Q: What is the target, and where does the binder sit on it?

A: It is serine acetyltransferase from Vibrio cyclitrophicus, possibly just one domain of it. An 85-residue minibinder is modelled against a largely helical, hydrophobic surface near its N-terminus. All structures and outcomes here are computed predictions, not measurements.

Q: The target sequence is: MFKKIIWFFYGRSSERLKYLHSLASRSKCKNLNIISKIISNKIEREFNCFISLTADIHDSVEFIHPTGIIIGKGVVIAENVKIYQQVTIGGKNRGDWNNSSFPRIGRNSILYSGSKILGDIDIGDNCVVGSNSVVISSMPSNSLIAGAPAVVKKSME

The binder, our first parent sequence, is: HHPDVFPDPDDTPEQREQKRRNAEAEFRFIRQQLAQAFAANPDGDPDLQKLLDQLQEGLPDAREAYNAGEGNEPEVRDFIQQFQQ

Computed backbone of the complex, before any changes:
Amino acid sequence: MFKKIIWFFYGRSSERLKYLHSLASRSKCKNLNIISKIISNKIEREFNCFISLTADIHDSVEFIHPTGIIIGKGVVIAENVKIYQQVTIGGKNRGDWNNSSFPRIGRNSILYSGSKILGDIDIGDNCVVGSNSVVISSMPSNSLIAGAPAVVKKSME
Amino acid sequence: HHPDVFPDPDDTPEQREQKRRNAEAEFRFIRQQLAQAFAANPDGDPDLQKLLDQLQEGLPDAREAYNAGEGNEPEVRDFIQQFQQ
Repeated sequence: MFKKIIWFFYGRSSERLKYLHSLASRSKCKNLNIISKIISNKIEREFNCFISLTADIHDSVEFIHPTGIIIGKGVVIAENVKIYQQVTIGGKNRGDWNNSSFPRIGRNSILYSGSKILGDIDIGDNCVVGSNSVVISSMPSNSLIAGAPAVVKKSME
Repeated sequence: HHPDVFPDPDDTPEQREQKRRNAEAEFRFIRQQLAQAFAANPDGDPDLQKLLDQLQEGLPDAREAYNAGEGNEPEVRDFIQQFQQ
């Protein structure tokens, strides 16, 4: 009988997504390009997520409903960030990935479902980005951010 | 770019034999890729090691199933195709 390969955990979870992304990144760093591609394709098939291997995602980040998430090249996501489904984080144009022009997300921030954080921008610490918001400008820490285009709605202390 | 290895009901005997040869070449390629990966991870990541061990375990099973006429079984196809990407 042919034995199926068991990929560590069953189902979709934040821990499984982070684990597979980290493993693909480590495999890529070891020049194991085929192994890295196998893992990346599994992420895409199981989660419908596209997470660049060059994205720097802190281990404490939580993917609340890990489906439909897109995280582009060079994105930096700090500790304790929560990311809901259908969130897009990446460069504004295709050329942006070549010049390190990617979003940076501050610690403890929450990115609600369908929000888009685009371009060479900083989202500060302790921010809340409302559902379906389109953030194309840097935002200060401790802010409630919403709208398309998004603006600071209030300061959160 | 990837050789055709999967049986087709309409294959001639010659096409079936060519697919068998292609499959053996593919299994050798997979074995070589795994050997490179094991060599690159001798003292390394235990989680990568667990993945490599499972892939290595699956290789002779996939080959055996293919040679028994089960080359189109979903599990066999999935195993081979993940290395063809």

The first design mutates binder Lys50 to Arg and Phe79 to Asn. Lys50 lies against target Phe8, and Phe79, in the binder's third helix, against target Phe2 and Ile5. Is the pair expected to enhance or reduce affinity?

A: It is expected to reduce it greatly, and no reliable bound arrangement emerges. Small, polar Asn probably cannot replace an aromatic ring against those greasy side chains, though the two mutations are not separated.

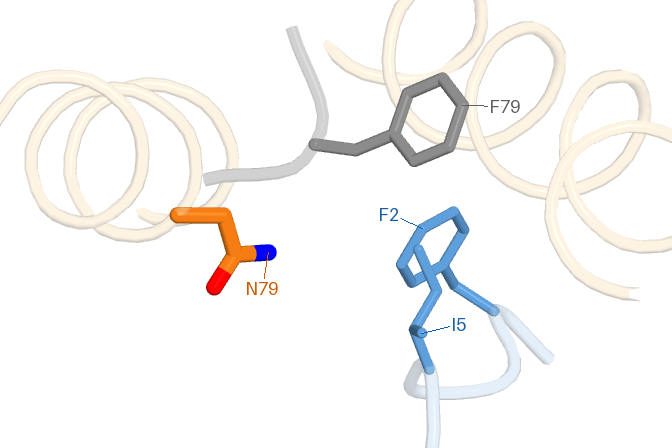
Binder Phe79 to Asn, overlaid on the parent pose by target Phe2 and Ile5, with the old side chain gray, the new one orange and target residues blue. In every panel, a dashed line is a polar contact in that particular model; the description keeps to bonds found in a majority of the models.

Q: Take Val5 to Pro and Leu51 to Phe. Val5, in a loop, has no lasting target contact, while Leu51, in the second helix, meets target Trp7, Phe8 and Ile39. Should this design bind worse than the parent sequence?

A: No, it is predicted to bind better, and it becomes the parent sequence. Phe51 rests on target Leu23, Ile35 and Ile39, while Pro5 has no steady contact. Elsewhere, binder Gln54 loses its hydrogen bond to the target Ile6 backbone, Glu75 leaves target Lys4, and Asp45 stops packing against target Arg26 but keeps their salt bridge. The larger ring plausibly fills the hydrophobic patch better, although Pro5 could contribute.

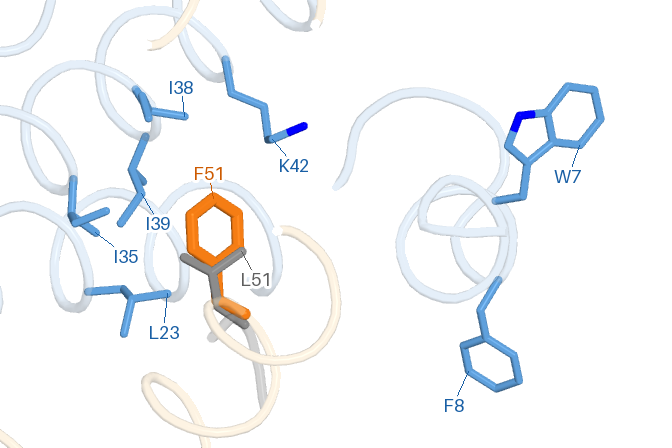
Binder Leu51 to Phe among target Trp7, Phe8, Leu23, Ile35 and Ile39.

Q: Consider Leu48 to Ile, Leu55 to Ile and Gln82 to Leu. Leu48 contacts target Leu23 and Lys30, Leu55 grazes target Ile35, and Gln82 leans on target Ile38. Do these hurt or help?

A: They hurt predicted binding badly, leaving the binder's placement uncertain. Ile branches closer to the backbone than Leu, which may spoil the fit or strain the second helix, but any of the three could be responsible.

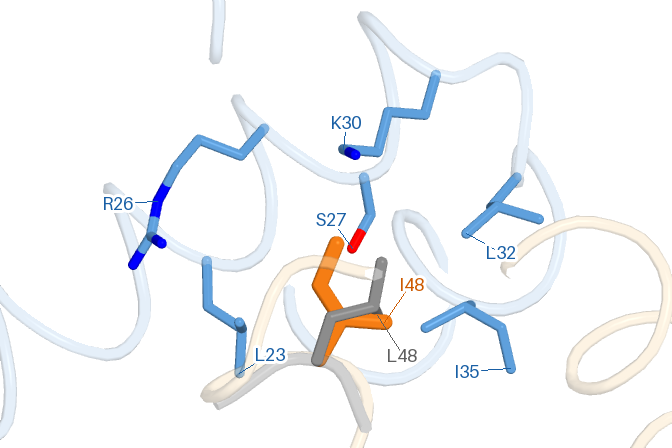
Binder Leu48 to Ile near target Leu23, Lys30 and Ile35.

Q: Now Phe38 to Arg, Phe51 to Asp and Gln54 to Glu. Phe38 has no regular target partner, Phe51 occupies the hydrophobic patch, and Gln54 touches target Ile5. Gain, loss or wash?

A: A large predicted loss, with no convincing complex. Burying Asp's charge among Leu and Ile side chains would be costly, making it a likely contributor.

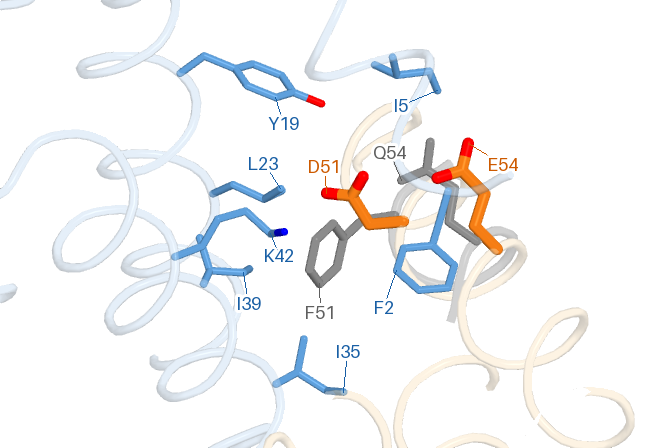
Binder Phe51 to Asp and Gln54 to Glu, overlaid on the parent pose near target Ile5, Leu23, Ile35 and Ile39.

Q: Both Ala37 and Ala40, in the first helix, nestle against target Leu32, while Glu57 makes no steady contact. Claim: Ala37 to Val, Ala40 to Pro and Glu57 to Val make a better binder. Agree or disagree?

A: Disagree; it is predicted to bind far worse and finds no dependable position. Val may crowd a close approach to target Leu32, and Pro may distort the helix.

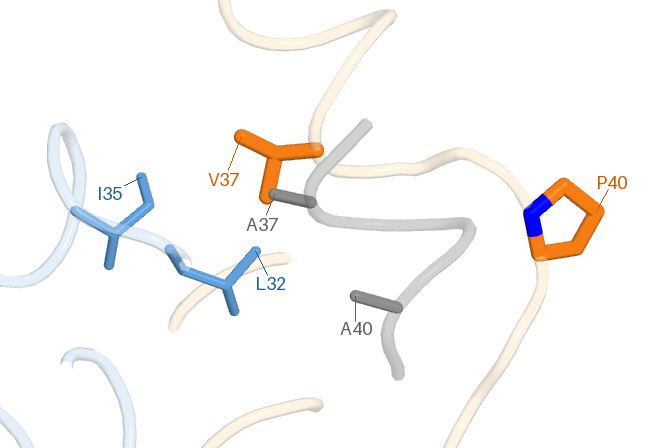
Binder Ala37 to Val and Ala40 to Pro beside target Leu32 and Ile35.

Q: What happens if we go with Asp45 to Ala, Leu48 to Arg and Glu57 to Gln? Asp45, in a loop, forms a salt bridge with target Arg26, Leu48 meets target Leu23 and Lys30, and Glu57 has no steady partner.

A: Predicted binding gets much weaker, and the docking is unresolved. Ala cannot form the salt bridge, and Arg48 would bring positive charge near target Arg26 and Lys30, so both may cost something.

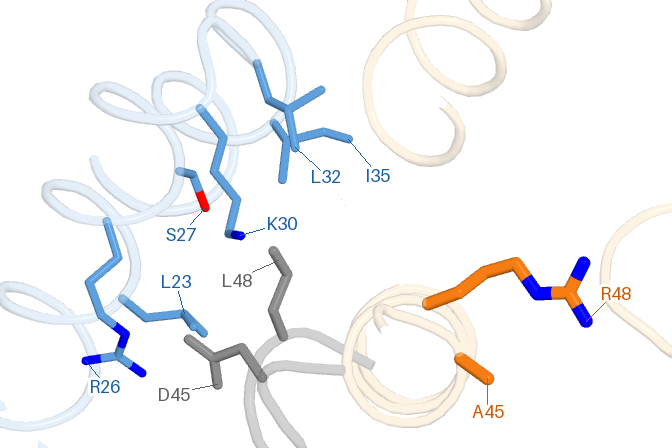
Binder Leu48 to Arg and Asp45 to Ala, overlaid on the parent pose near target Leu23, Arg26 and Lys30.

Q: Are Arg31 to Gln and Lys50 to Arg expected to enhance or reduce affinity? Arg31 has no lasting target contact, and Lys50 now rests on target Ile5.

A: They are expected to do neither, so the parent sequence stays. Gln31 has no steady contact either, and Arg50 only brushes target Tyr19. Keeping a long, positive side chain at 50 seems acceptable, which points toward Asn79 as the problem in the first design, although that had a different parent.

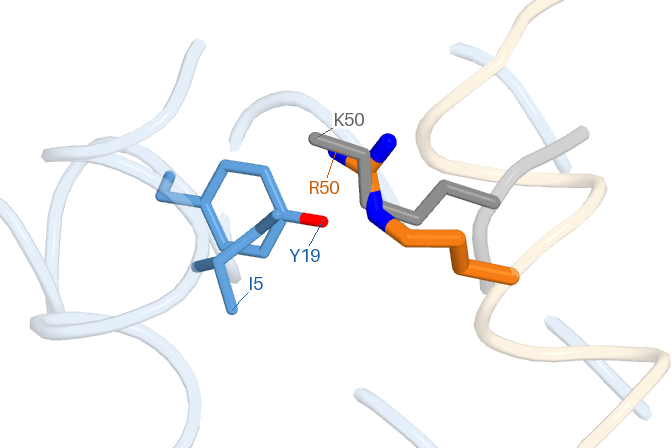
Binder Lys50 to Arg with target Ile5 and Tyr19.

Q: Should Phe51 to Trp with Gln54 to Glu bind worse than the parent sequence? Phe51 contacts target Leu23, Ile35 and Ile39, and Gln54 contacts target Ile5.

A: Yes, far worse by prediction, with no trustworthy binding mode. Trp may be too bulky for the patch, but Glu54 also accompanied Asp51 and could share the blame.

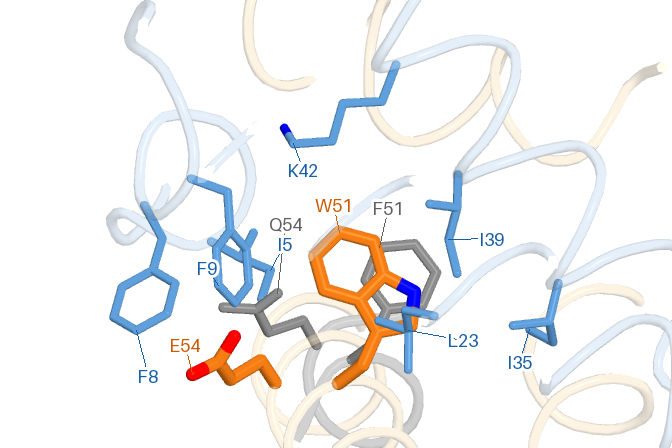
Binder Phe51 to Trp and Gln54 to Glu near target Ile5, Leu23, Ile35 and Ile39.

Q: Asp47 lies against target Tyr19 and pairs with target Arg26, and Phe51 sits in its patch. Say whether Asp47 to Met with Phe51 to Met hurts or helps.

A: It hurts severely in the prediction, and the complex is poorly defined. Met47 gives up the charge pairing, while flexible Met51 may fill the patch less well than a rigid ring.

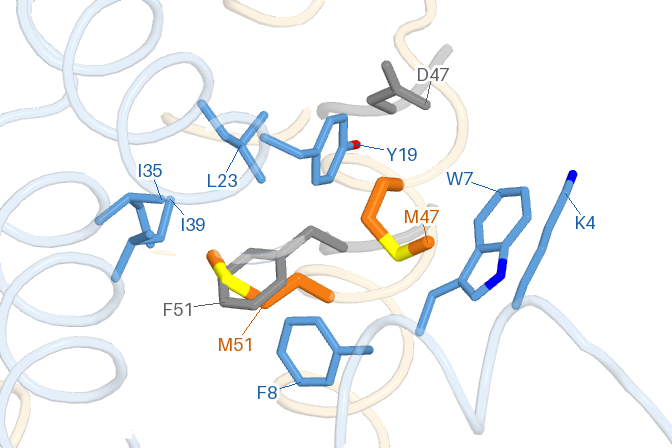
Binder Phe51 to Met and Asp47 to Met near target Tyr19, Leu23, Ile35 and Ile39.

Q: A quick check on Phe51 to Asp, Gln56 to Glu and Glu57 to His, of which only Phe51 steadily touches the target: gain, loss or wash?

A: A heavy predicted loss, without a credible pose. Asp51 has now fared poorly with different companions, strengthening the inference that the patch disfavors a buried charge.

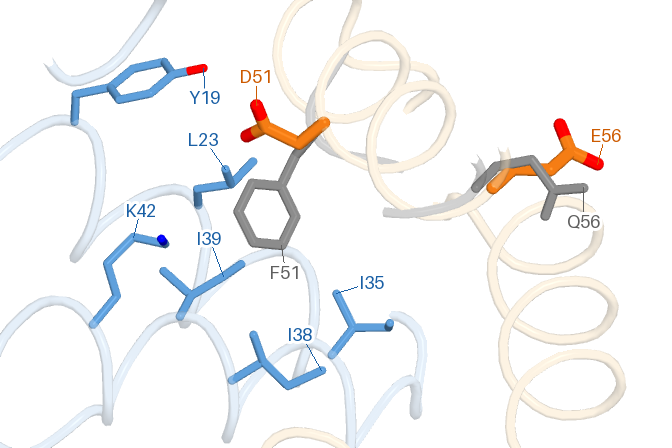
Binder Phe51 to Asp and Gln56 to Glu, overlaid on the parent pose near target Leu23, Ile35 and Ile39.

Q: Phe29, in the first helix, rests on target Ile34, and Leu55 skims target Ile35. Claim: Phe29 to Leu with Leu55 to Phe beats the parent sequence. Agree?

A: Disagree; it is expected to bind much worse, and its placement is unclear. Leu29 may reach the target less well, or a ring at 55 may crowd the interface.

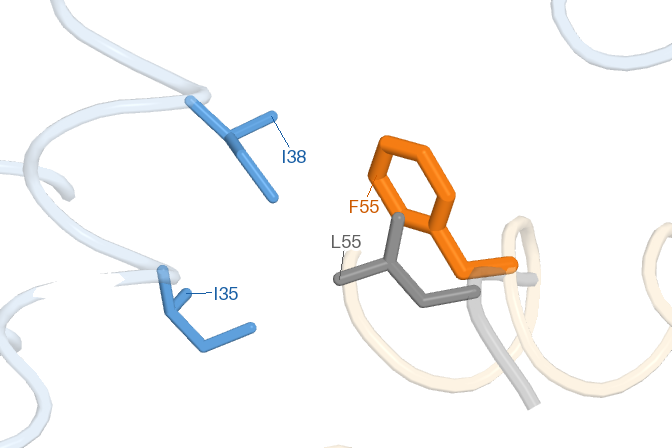
Binder Leu55 to Phe beside target Ile35 and Ile38.

Q: What happens with Ala40 to Ile, Gln82 to Val and Phe83 to Trp? Ala40 touches target Leu32, and the other two touch target Ile38.

A: Modelled binding weakens sharply, and no firm arrangement appears. Extra bulk at 40 or 83 may not fit, and Val is shorter than Gln and less suited to a helix.

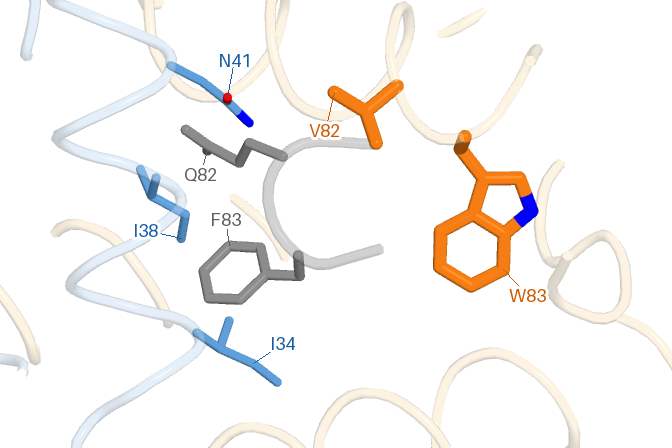
Binder Gln82 to Val and Phe83 to Trp, overlaid on the parent pose near target Ile34, Ile38 and Asn41.

Q: Take Asp47 to Glu, Leu48 to Tyr and Gln54 to Asn. Asp47 meets target Tyr19 and Arg26, Leu48 target Leu23 and Lys30, and Gln54 target Ile5. Enhancing or reducing?

A: Expected to be strongly reducing, with no reliable docking. Glu keeps the charge but lengthens its reach, and Tyr may overfill the space Leu occupies. Neither effect is separated from that of Asn54.

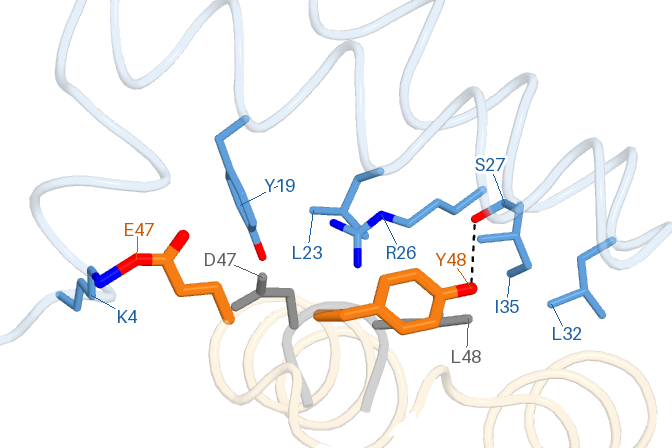
Binder Leu48 to Tyr and Asp47 to Glu near target Tyr19, Leu23 and Arg26.

Q: Should Pro42 to Lys, Lys50 to Arg and Pro60 to Arg bind worse than the parent sequence? Lys50 touches target Ile5, while Pro42, in a loop, and Pro60, in the second helix, have no steady contact.

A: No, this design is predicted to bind far better and becomes the parent sequence. Arg50 grazes target Tyr19, binder Asp47 gains a hydrogen bond to that same Tyr, and Lys42 and Arg60 have no lasting partners. The contacts hardly explain so large a gain. Since Arg50 appeared earlier in a neutral design, replacing the prolines may matter, perhaps by steadying the helix or reshaping the loop.

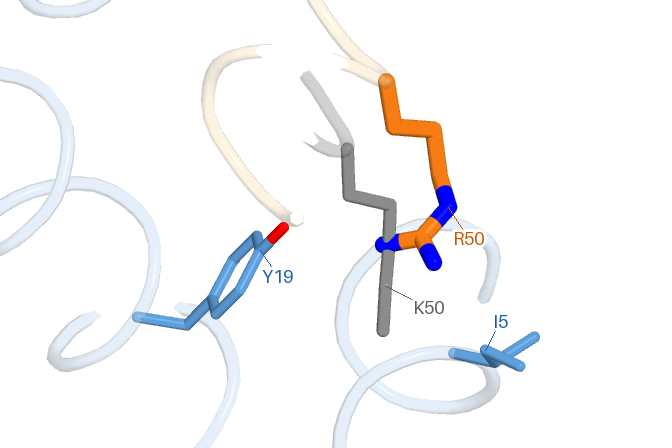
Binder Lys50 to Arg alongside target Ile5 and Tyr19.

Q: Do Phe29 to Leu and Gln36 to Thr hurt or help? Phe29 contacts target Ile34, and Gln36 just reaches target Leu32.

A: Neither, by prediction, and the parent sequence stays. Leu29 loses steady contact with target Ile34, while Thr36 still brushes target Leu32. The ring at 29 therefore looks dispensable here, casting suspicion on Phe55 in the earlier pairing, though the parent has changed.

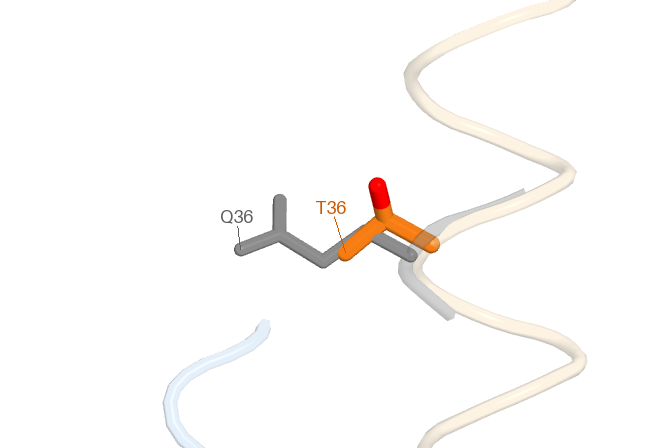
Binder Gln36 to Thr, with no target residue close enough to be drawn.

Q: Phe51 now contacts target Leu23, Ile35, Ile38 and Ile39, and Gln82 also meets target Ile38. Phe51 to Tyr with Gln82 to Val: gain, loss or wash?

A: A large predicted loss, with the bound position in doubt. Tyr's hydroxyl may lack a partner in the nonpolar patch, but Val82 appeared in another poor design and could also be responsible.

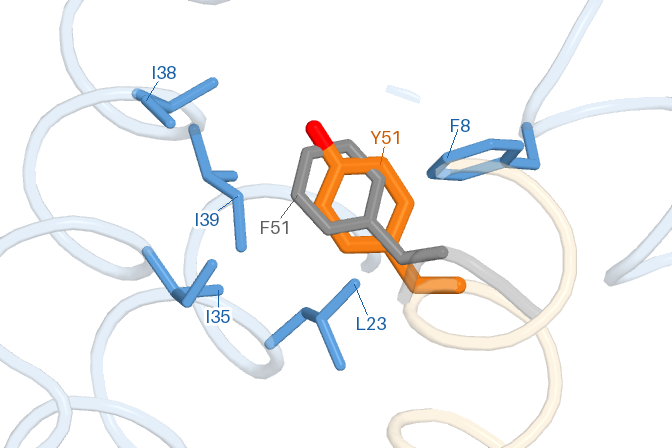
Binder Phe51 to Tyr among target Phe8, Leu23, Ile35, Ile38 and Ile39.

Q: Leu34 lightly touches target Ile35, Asn41 grazes target Lys30, and Leu52 presses on target Ile35. Claim: Leu34 to Ile, Asn41 to Glu and Leu52 to Gln improve on the parent sequence. Agree?

A: Disagree; predicted binding is far worse, with no well-defined complex. Polar Gln52 probably suits target Ile35 poorly, and any attraction between Glu41 and target Lys30 seems not to compensate.

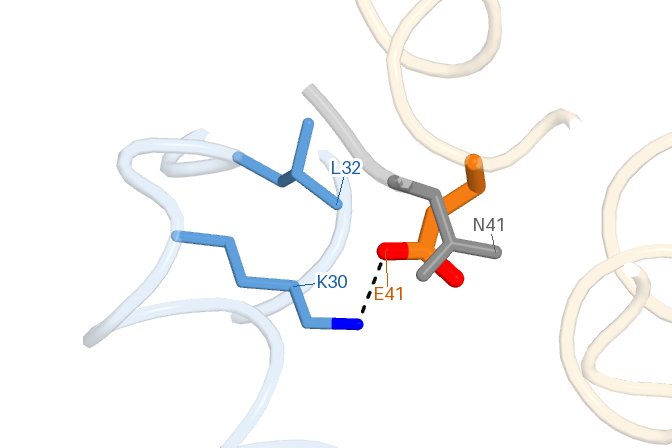
Binder Asn41 to Glu near target Lys30 and Leu32.

Q: Which design is best overall?

A: The one carrying Val5 to Pro, Pro42 to Lys, Lys50 to Arg, Leu51 to Phe and Pro60 to Arg. It has a confidently modelled interface and is predicted to bind far better than the start. Its sequence is: HHPDPFPDPDDTPEQREQKRRNAEAEFRFIRQQLAQAFAANKDGDPDLQRFLDQLQEGLRDAREAYNAGEGNEPEVRDFIQQFQQ

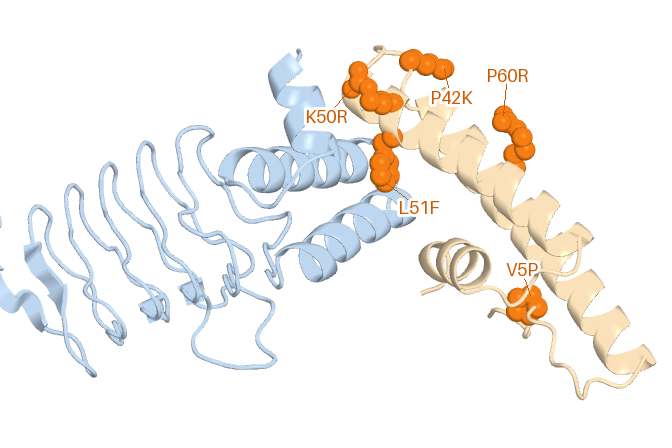
The whole final complex, with the target pale blue, the binder pale orange and side chains that differ from the start as orange spheres.

Q: What does this target want from a binder?

A: The predictions favor a closely fitted hydrophobic center. Binder Phe51 covers target Leu23, Ile35, Ile38 and Ile39, flanked by Leu48 on target Leu23 and Lys30, and Leu52 on target Ile35. Small Ala37 and Ala40 suit target Leu32, while Gln82 and Phe83 cover target Ile38. Binder Phe29 and Gln33 meet target Ile34, though Leu is tolerated at 29. At the polar edge, acidic Asp45 and Asp47 pair with target Arg26, and Asp47 also hydrogen-bonds to target Tyr19. Lys42 and Arg60 in place of prolines are favored as a set with Arg50.

The predictions disfavor designs that put charged or polar groups in the hydrophobic center, remove the acids facing target Arg26, or add bulk or branching at 37, 40, 48 and 55. Every design replacing Phe51 with Asp, Trp, Met or Tyr fares far worse. Because mutations always come in groups, these individual preferences remain inferences.